The target is a winged helix-turn-helix domain-containing protein from Photobacterium angustum.

Target sequence: MLNNYRIKNVTFCSNRAVLSNGEQQQELNFTEAKLLEILLSKVNETVLKETLKEFAWQHTVVTDSSLTKSIAKLRKALVFFFRG

Starting minibinder: GKKYRLISIFLLYDEDPNAATYLFLLDIIDKNTGEVSYGLYEIRVKKKNGKVPPSIAAAIAAADDEDEEDAEELSEDAQEALEEAIAIAKANA

A model of the two together, with the target as the first chain:
Amino acid sequence: MLNNYRIKNVTFCSNRAVLSNGEQQQELNFTEAKLLEILLSKVNETVLKETLKEFAWQHTVVTDSSLTKSIAKLRKALVFFFRG
Amino acid sequence: GKKYRLISIFLLYDEDPNAATYLFLLDIIDKNTGEVSYGLYEIRVKKKNGKVPPSIAAAIAAADDEDEEDAEELSEDAQEALEEAIAIAKANA
């Protein structure tokens, strides 16, 4: 149950939904933050799409398309801190 | 078995100029059940003559074409290299 996650020089504070590299910050919306939180808590592991849906949208029924779109939004936030 | 599809690759800072660290955002499909999963994998590779392994380079080149609508299907060699790197990462987790 960690509130701070790190990949190299980038930290993610799940309570505040903030990515930071120590000089720059970016806030994520609620869904993006929850998706990143579970993915980082299980880095180097697989997470079932239904587990992602339940964690990020709580008790709301969500489509696979909504999940895919939110993953794309999360990807864009990560591009800000990591270059491809 | 499983099939890995690359959603995105991020290049992370690595202090060793002879290494490269990537963050791979993948979806994973169980070929037997059709179940879909997602994964965020931190993968470190050693460079050879200043270059990353060919299978990884092919995956990165495919990701650069991500402006296309379709998910990029990895070559057989890239799929195998990614599976090996993932197995190593899991063993160290």

All structures and effects on binding described here are predicted by computer, and none has been measured.

## Candidate 1: E69D

E69D shortens an acidic residue in a binder loop that has no lasting contact with the target. Computed binding stays about level, and the starting design is kept. The aspartate only brushes the target's A72 and R75, probably too lightly to matter.

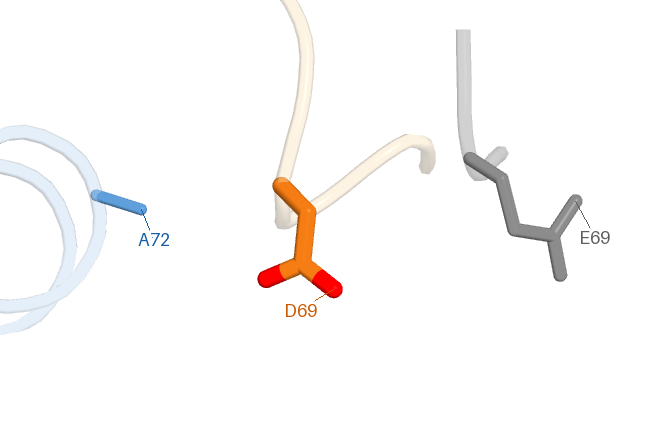
E69D near target A72, with the old binder laid onto the new pose, the old side chain gray, the new one orange and target residues blue. Here and below, any dashes link polar atoms that lie close in one sampled model; the description keeps to bonds found in a majority of the models.

## Candidate 2: S8G

S8G removes the side chain of a serine in the binder's first strand that rests against target R75. Computed binding goes up, making this the best design so far.

The glycine hardly meets R75. Elsewhere, binder L12 trades its packing against target K8 for a backbone hydrogen bond, binder T21 leaves K8, and binder Y41 gains a hydrogen bond to target T46. The extra room or flexibility may let the binder settle differently on the target.

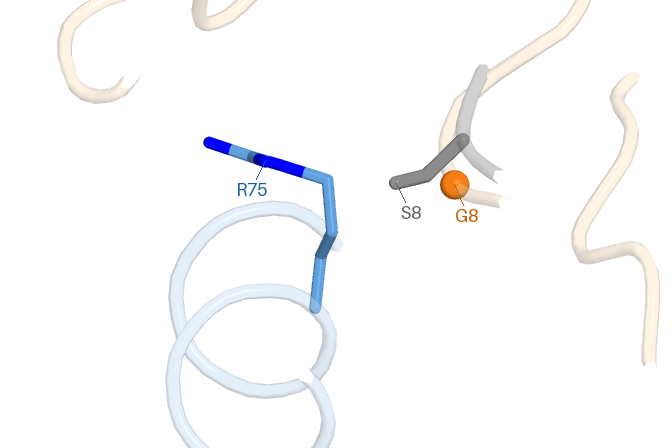
S8G beside target R75.

## Candidate 3: S37W

Binder S37, in the third strand, lightly touches the target from T46 to K49, and S37W puts a large aromatic ring there. The change makes no real difference to computed binding and is not kept. The tryptophan lies against target T46, V47 and L48, but binder I7 loses its packing with target R75, and binder Y41 its hydrogen bond to T46. Gains and losses may cancel.

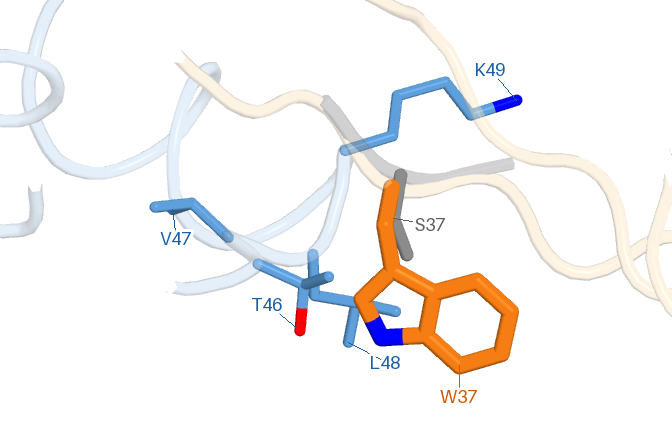
S37W with target T46, V47, L48 and K49.

## Candidate 4: L40M and E72V

Binder L40, in the third strand, sits against the target's L39 and L40 and shares a backbone hydrogen bond with its N44. Binder E72 is a loop residue with no steady target contact. With L40M and E72V together, computed binding goes up, and both join S8G in the best design so far.

The methionine keeps the backbone bond but not the leucine's packing, and the valine also stays clear of the target. In the binder's second helix, A89 now meets target N44 and K90 hydrogen-bonds to target T46, while binder I28 leaves T46. The helix contacts could account for the gain, but neither mutation can be credited alone.

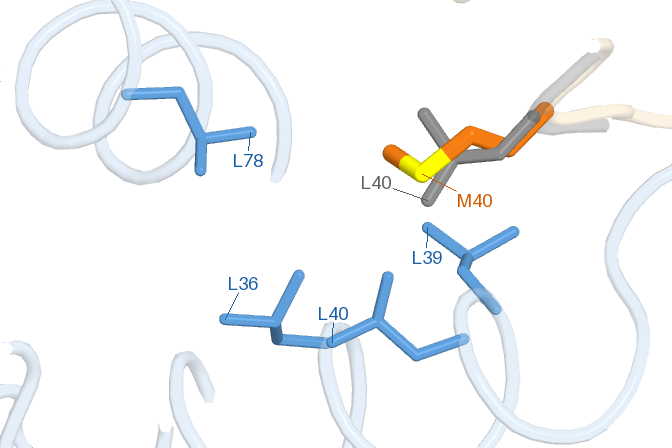
L40M among target L36, L39, L40 and L78.

## Candidate 5: E66D

E66D shortens a binder loop residue that makes a backbone hydrogen bond with target R75. Computed binding holds steady, and the mutation is set aside. The aspartate only grazes target R75 and K76, so the lost bond seems to contribute little.

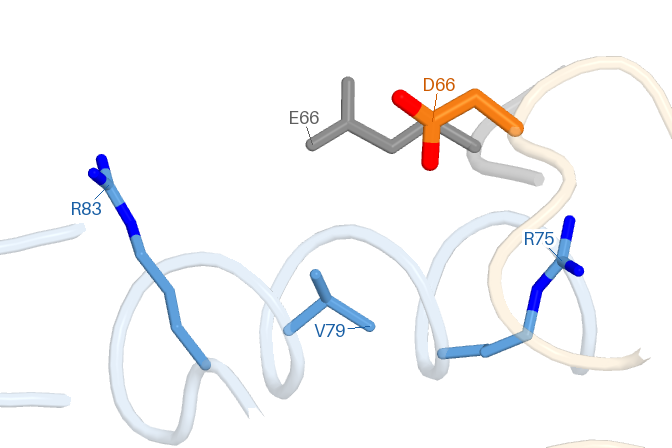
E66D with target R75, V79 and R83.

## Candidate 6: K90F

K90F replaces the lysine in the binder's second helix that hydrogen-bonds to target T46. Computed binding goes down, so lysine stays. The phenylalanine leans on target N44, which binder A89 no longer reaches, and binder M40 gains contact with target L40. The ring cannot donate the lysine's hydrogen bond, and packing is probably a poor substitute at this polar patch.

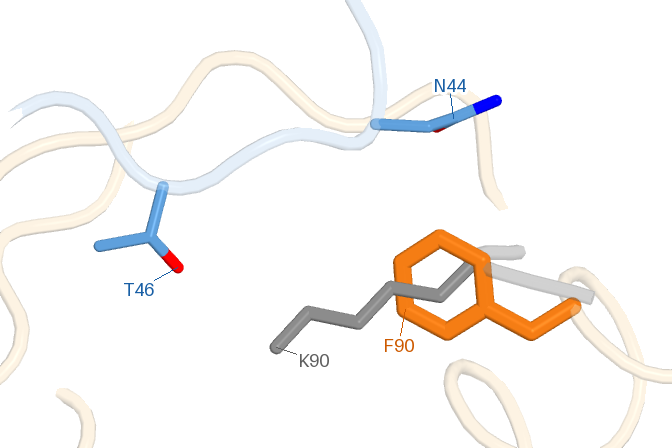
K90F beside target N44 and T46.

## Candidate 7: E68S

Binder E68, in a loop, has a backbone hydrogen bond with target R75, and E68S makes it small and neutral. Computed binding is essentially unchanged, and the serine is not adopted. The backbone bond survives, and binder M40 picks up contact with target L40. The glutamate's charge appears unimportant despite the nearby arginine.

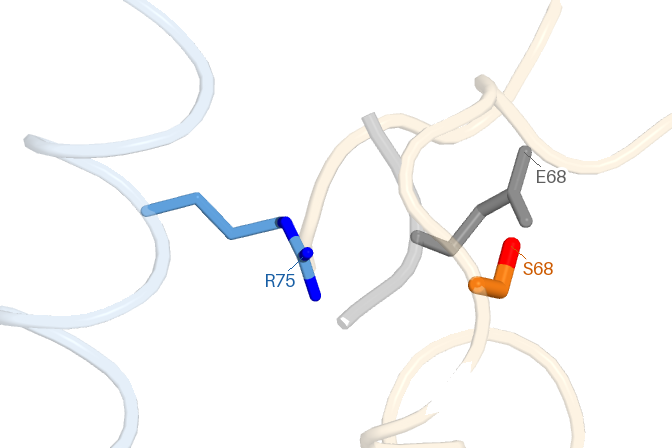
E68S beside target R75.

## Candidate 8: E68L

E68L gives the same binder glutamate, with its backbone bond to target R75, a hydrophobic replacement. This time computed binding goes up, and the best design so far now carries S8G, L40M, E68L and E72V. The leucine loses the bond and only skims R75, so the contacts do not explain the gain. An effect on the loop's shape is one possibility.

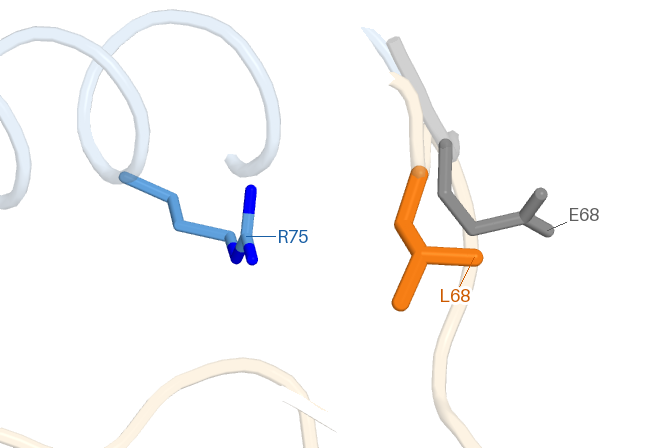
E68L beside target R75.

## Candidate 9: L11H

L11H puts a polar ring in the binder's first strand, where the leucine just reaches target K8 and F82. The result is a drop in computed binding, and the mutation is discarded.

The histidine retains a faint touch on F82. Binder F10 gains packing with target R75, and binder L12 with K8 and F82, but binder E35, A89 and K90 lose their contacts with target L48, N44 and T46, respectively. Such scattered changes suggest that the leucine helps position the binder.

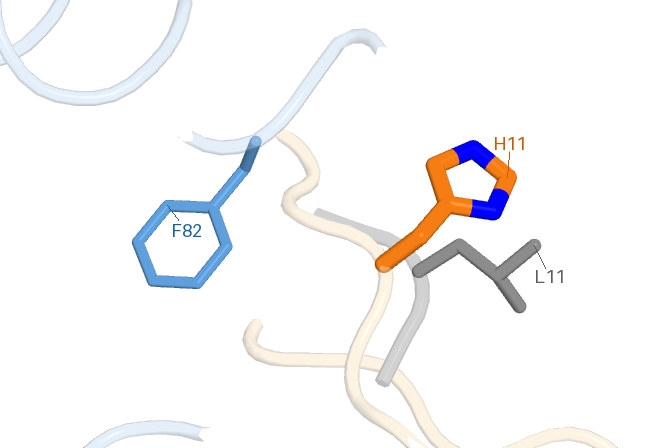
L11H near target F82.

## Candidate 10: L68V

L68V puts a shorter, beta-branched side chain in place of the binder loop leucine that skims target R75. Computed binding goes down, and leucine is retained. The backbone bond to R75 returns, while binder E35 loses contact with target L48. Hydrophobic character alone is apparently not enough here, and leucine's length or shape may matter.

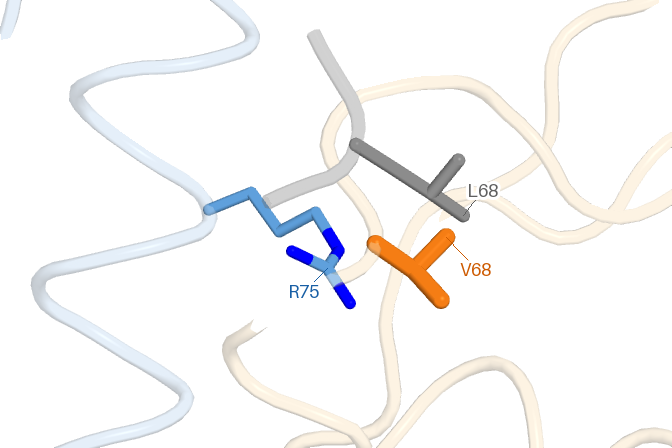
L68V beside target R75.

## Candidate 11: S37Y

S37Y enlarges the binder serine that lies lightly along target T46 to K49. Computed binding barely moves, so the serine remains. Like tryptophan, the tyrosine covers target T46, V47 and L48, and again something is lost, this time the contact of binder Y38 with target I71. The site seems to tolerate a ring without rewarding it.

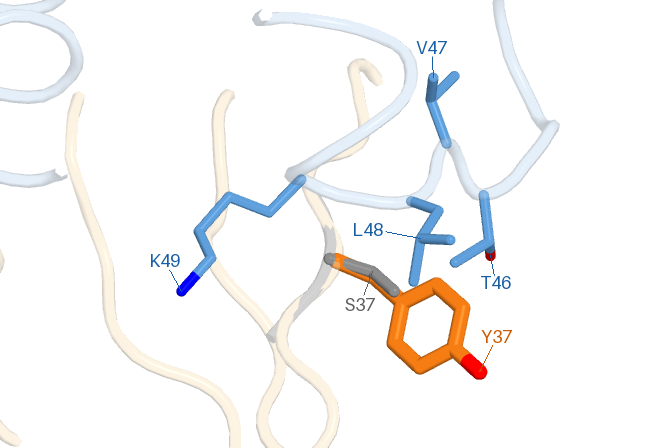
S37Y with target T46, V47, L48 and K49.

## Candidate 12: V36W

Binder V36, in the third strand, rests against target K49 and shares a backbone hydrogen bond with it. With V36W, computed binding goes down, and the mutation is dropped.

The tryptophan contacts target K49 and D64, but the backbone bond is gone. Binder E35 swaps target L48 for a salt bridge with K49, and binder Y41 bonds to the backbone of target T46. Meanwhile, binder Y38 loses its packing with K49, and binder K90 its bond to T46. The bulky ring probably disturbs the backbone pairing.

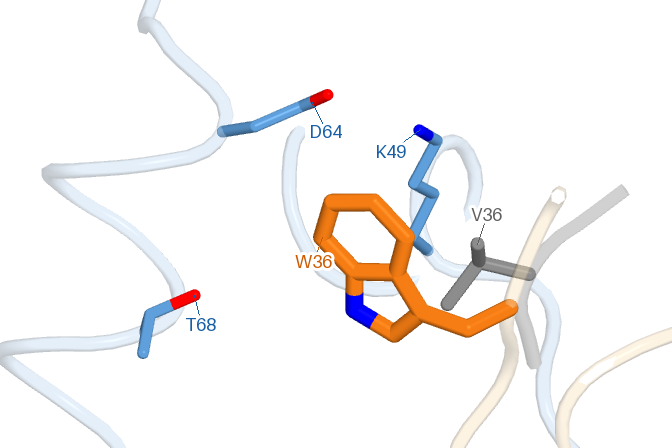
V36W with target K49, D64 and T68.

## Candidate 13: L25A

L25A trims a leucine in the binder's second strand that makes only glancing contact with target L39 and I71. Computed binding goes down sharply, and the leucine stays.

The alanine has no steady target contact. The binder's third strand also suffers: V36 loses its backbone bond with target K49, Y38 its packing with I71, and E35 its contact with L48. The leucine likely supports that strand from the side, a role its own light contacts understate.

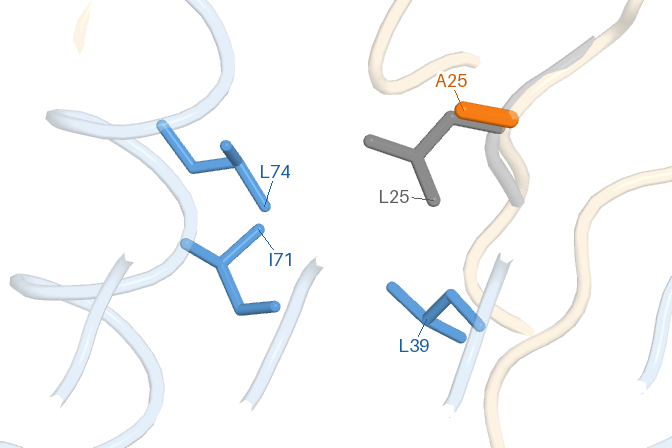
L25A with target L39, I71 and L74.

## Candidate 14: L11H and K90I

L11H again replaces the binder leucine near target K8 and F82, while K90I replaces the binder lysine bonded to target T46. A large fall in computed binding follows, and neither mutation is kept.

H11 just touches target F82, and I90 just touches target N44. Binder L12 gains contact with target I7, but binder V36 loses its backbone bond with target K49, and binder E35 and A89 leave target L48 and N44. Since L11H alone costs less, losing the lysine's hydrogen bond plausibly adds to the damage, though K90I is not tested separately.

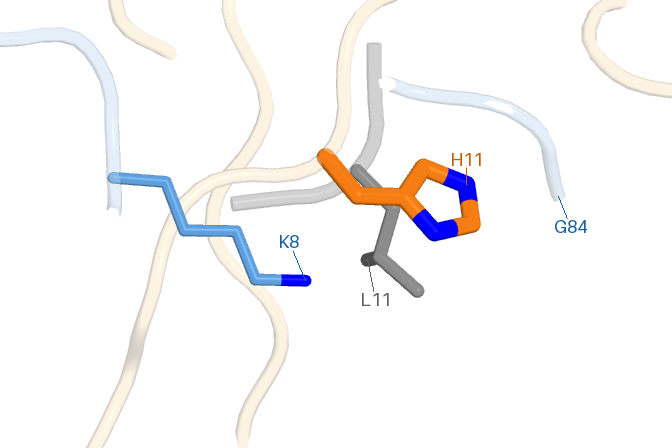
L11H with target K8 and G84.

## Candidate 15: L68N

L68N replaces the binder leucine at the edge of target R75 with a polar residue of similar size. Computed binding goes down, leaving leucine in place. The asparagine restores the backbone bond to R75, but the binder's V36 and K90 lose their hydrogen bonds to target K49 and T46, and its E35 leaves target L48. Every residue tried here that makes the R75 bond trails leucine, which may mean that leucine favors a more suitable loop shape.

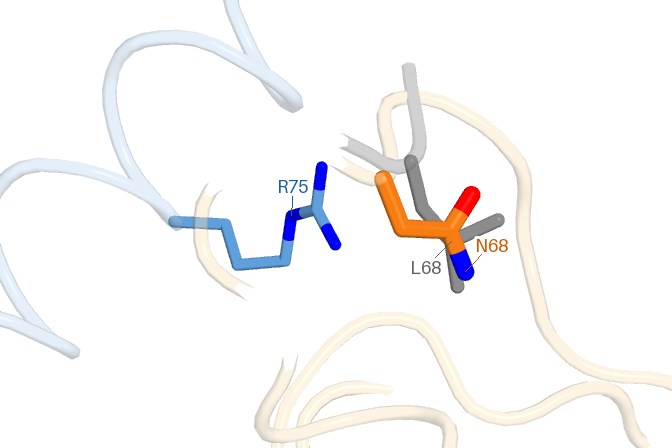
L68N beside target R75.

## Candidate 16: E35Q

E35Q removes the charge from a residue in the binder's third strand that lies against target L48. Computed binding comes out about the same, and the change is not carried forward. Glutamine makes the same contact, as expected when a side chain of similar shape meets an uncharged leucine.

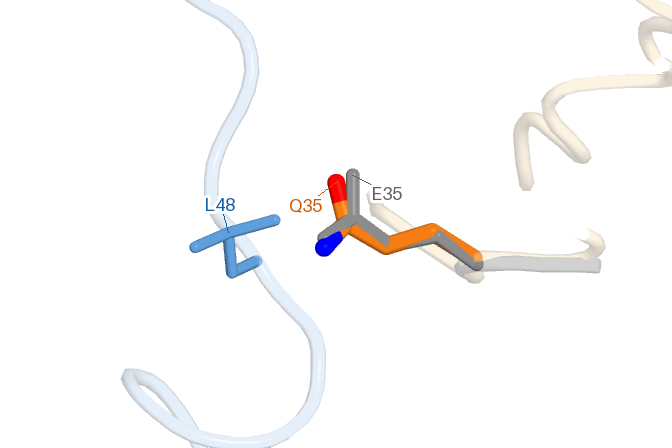
E35Q beside target L48.

## Candidate 17: E66Y

In the best design so far, binder E66 rests against target R83 and forms a salt bridge with it. E66Y leaves computed binding roughly where it was and is not adopted. The tyrosine contacts target K76 and makes a backbone hydrogen bond with R75. Binder D67 gains a salt bridge with K76, while binder E35 leaves target L48. The loop seems to have comparable ways of meeting this basic surface.

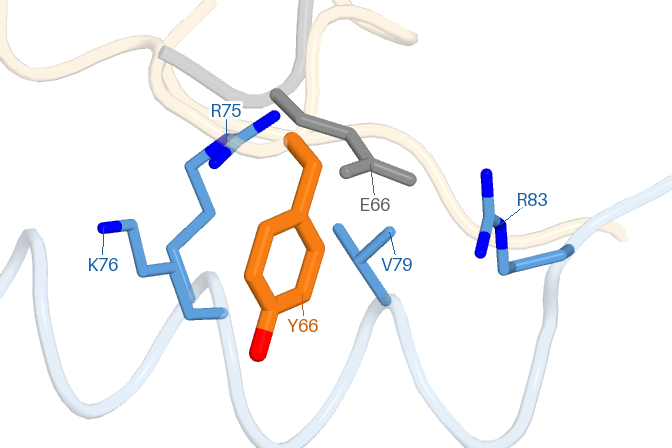
E66Y with target R75, K76, V79 and R83.

## Candidate 18: Y41N

Binder Y41, in the third strand, lies against target N44 and E45 and hydrogen-bonds to T46. Y41N makes computed binding go down steeply, so the tyrosine is kept.

The asparagine only brushes N44. Binder A89 and A93 also lose N44, and binder K90 loses T46. New packing of binder L23, I28 and S37 against target I7, T46 and L48, respectively, does not compensate. The tyrosine probably both grips this target loop and helps seat the binder's second helix beside it.

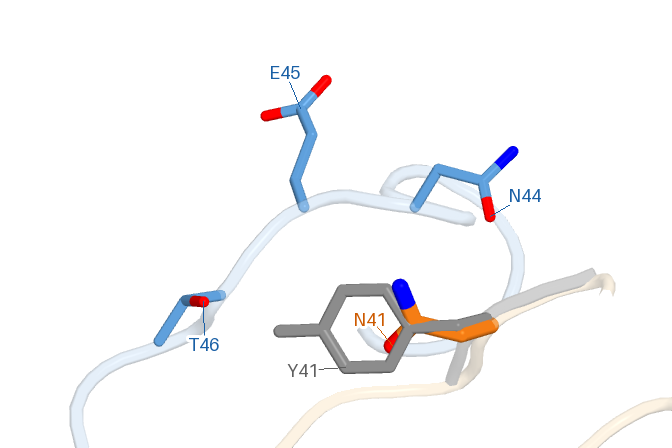
Y41N with target N44, E45 and T46.

## Candidate 19: E35A

E35A cuts back the binder side chain that rests on target L48. Computed binding shows no appreciable change, and the glutamate stays. The alanine has no steady target contact, so the L48 contact appears dispensable. Its loss in earlier candidates is therefore unlikely to explain their declines by itself.

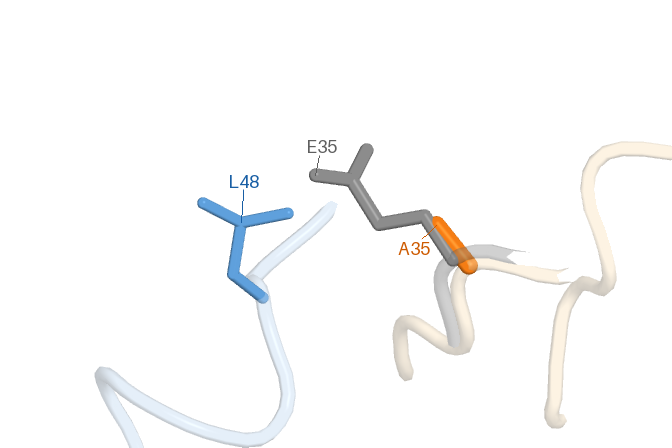
E35A near target L48.

## The overall best design

Candidate 8 is the overall best, carrying S8G, L40M, E68L and E72V. Its computed binding is far above that of the starting design, and its interface is predicted with confidence.

Final sequence: GKKYRLIGIFLLYDEDPNAATYLFLLDIIDKNTGEVSYGMYEIRVKKKNGKVPPSIAAAIAAADDEDLEDAVELSEDAQEALEEAIAIAKANA

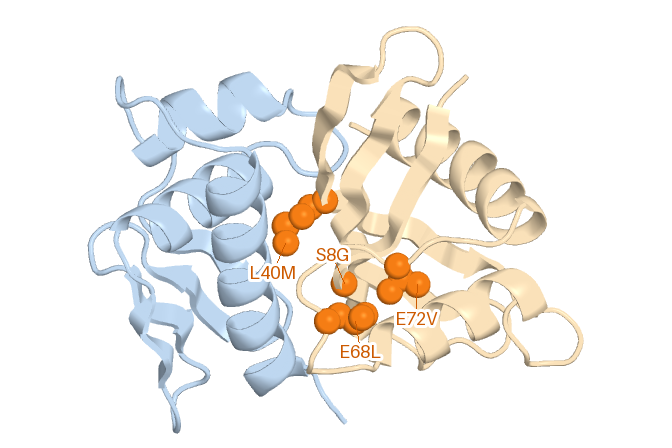
The final complex, with the target pale blue, the binder pale orange and side chains that differ from the start as orange spheres.

## What this target wants

The predictions favor a binder strand that pairs with the target loop from N44 to K49, through backbone hydrogen bonds at binder positions 36, 38, 40 and 42. Along it, they favor compact valine over tryptophan at 36, and tyrosine at 41 for both packing and hydrogen bonding. Lysine at binder position 90 adds a polar link to target T46.

Hydrophobic side chains cover the target's helices in the final model: binder Y38 meets L52, L67 and I71, binder I7 meets I71, binder M40 meets L39, and binder F10 meets L78, V79 and F82. Of these binder residues, Y38, I7 and F10 are never varied, and M40 arrives only together with V72.

The predictions also favor glycine at binder position 8 and leucine at 11, 25 and 68, although all of them touch the target only lightly. Binder positions 35, 37, 66 and 69 tolerate the changes tried without gaining from them. The changes to avoid are shrinking binder L25 or Y41, crowding position 36, putting histidine at 11, replacing L68 with valine or asparagine, and making position 90 hydrophobic.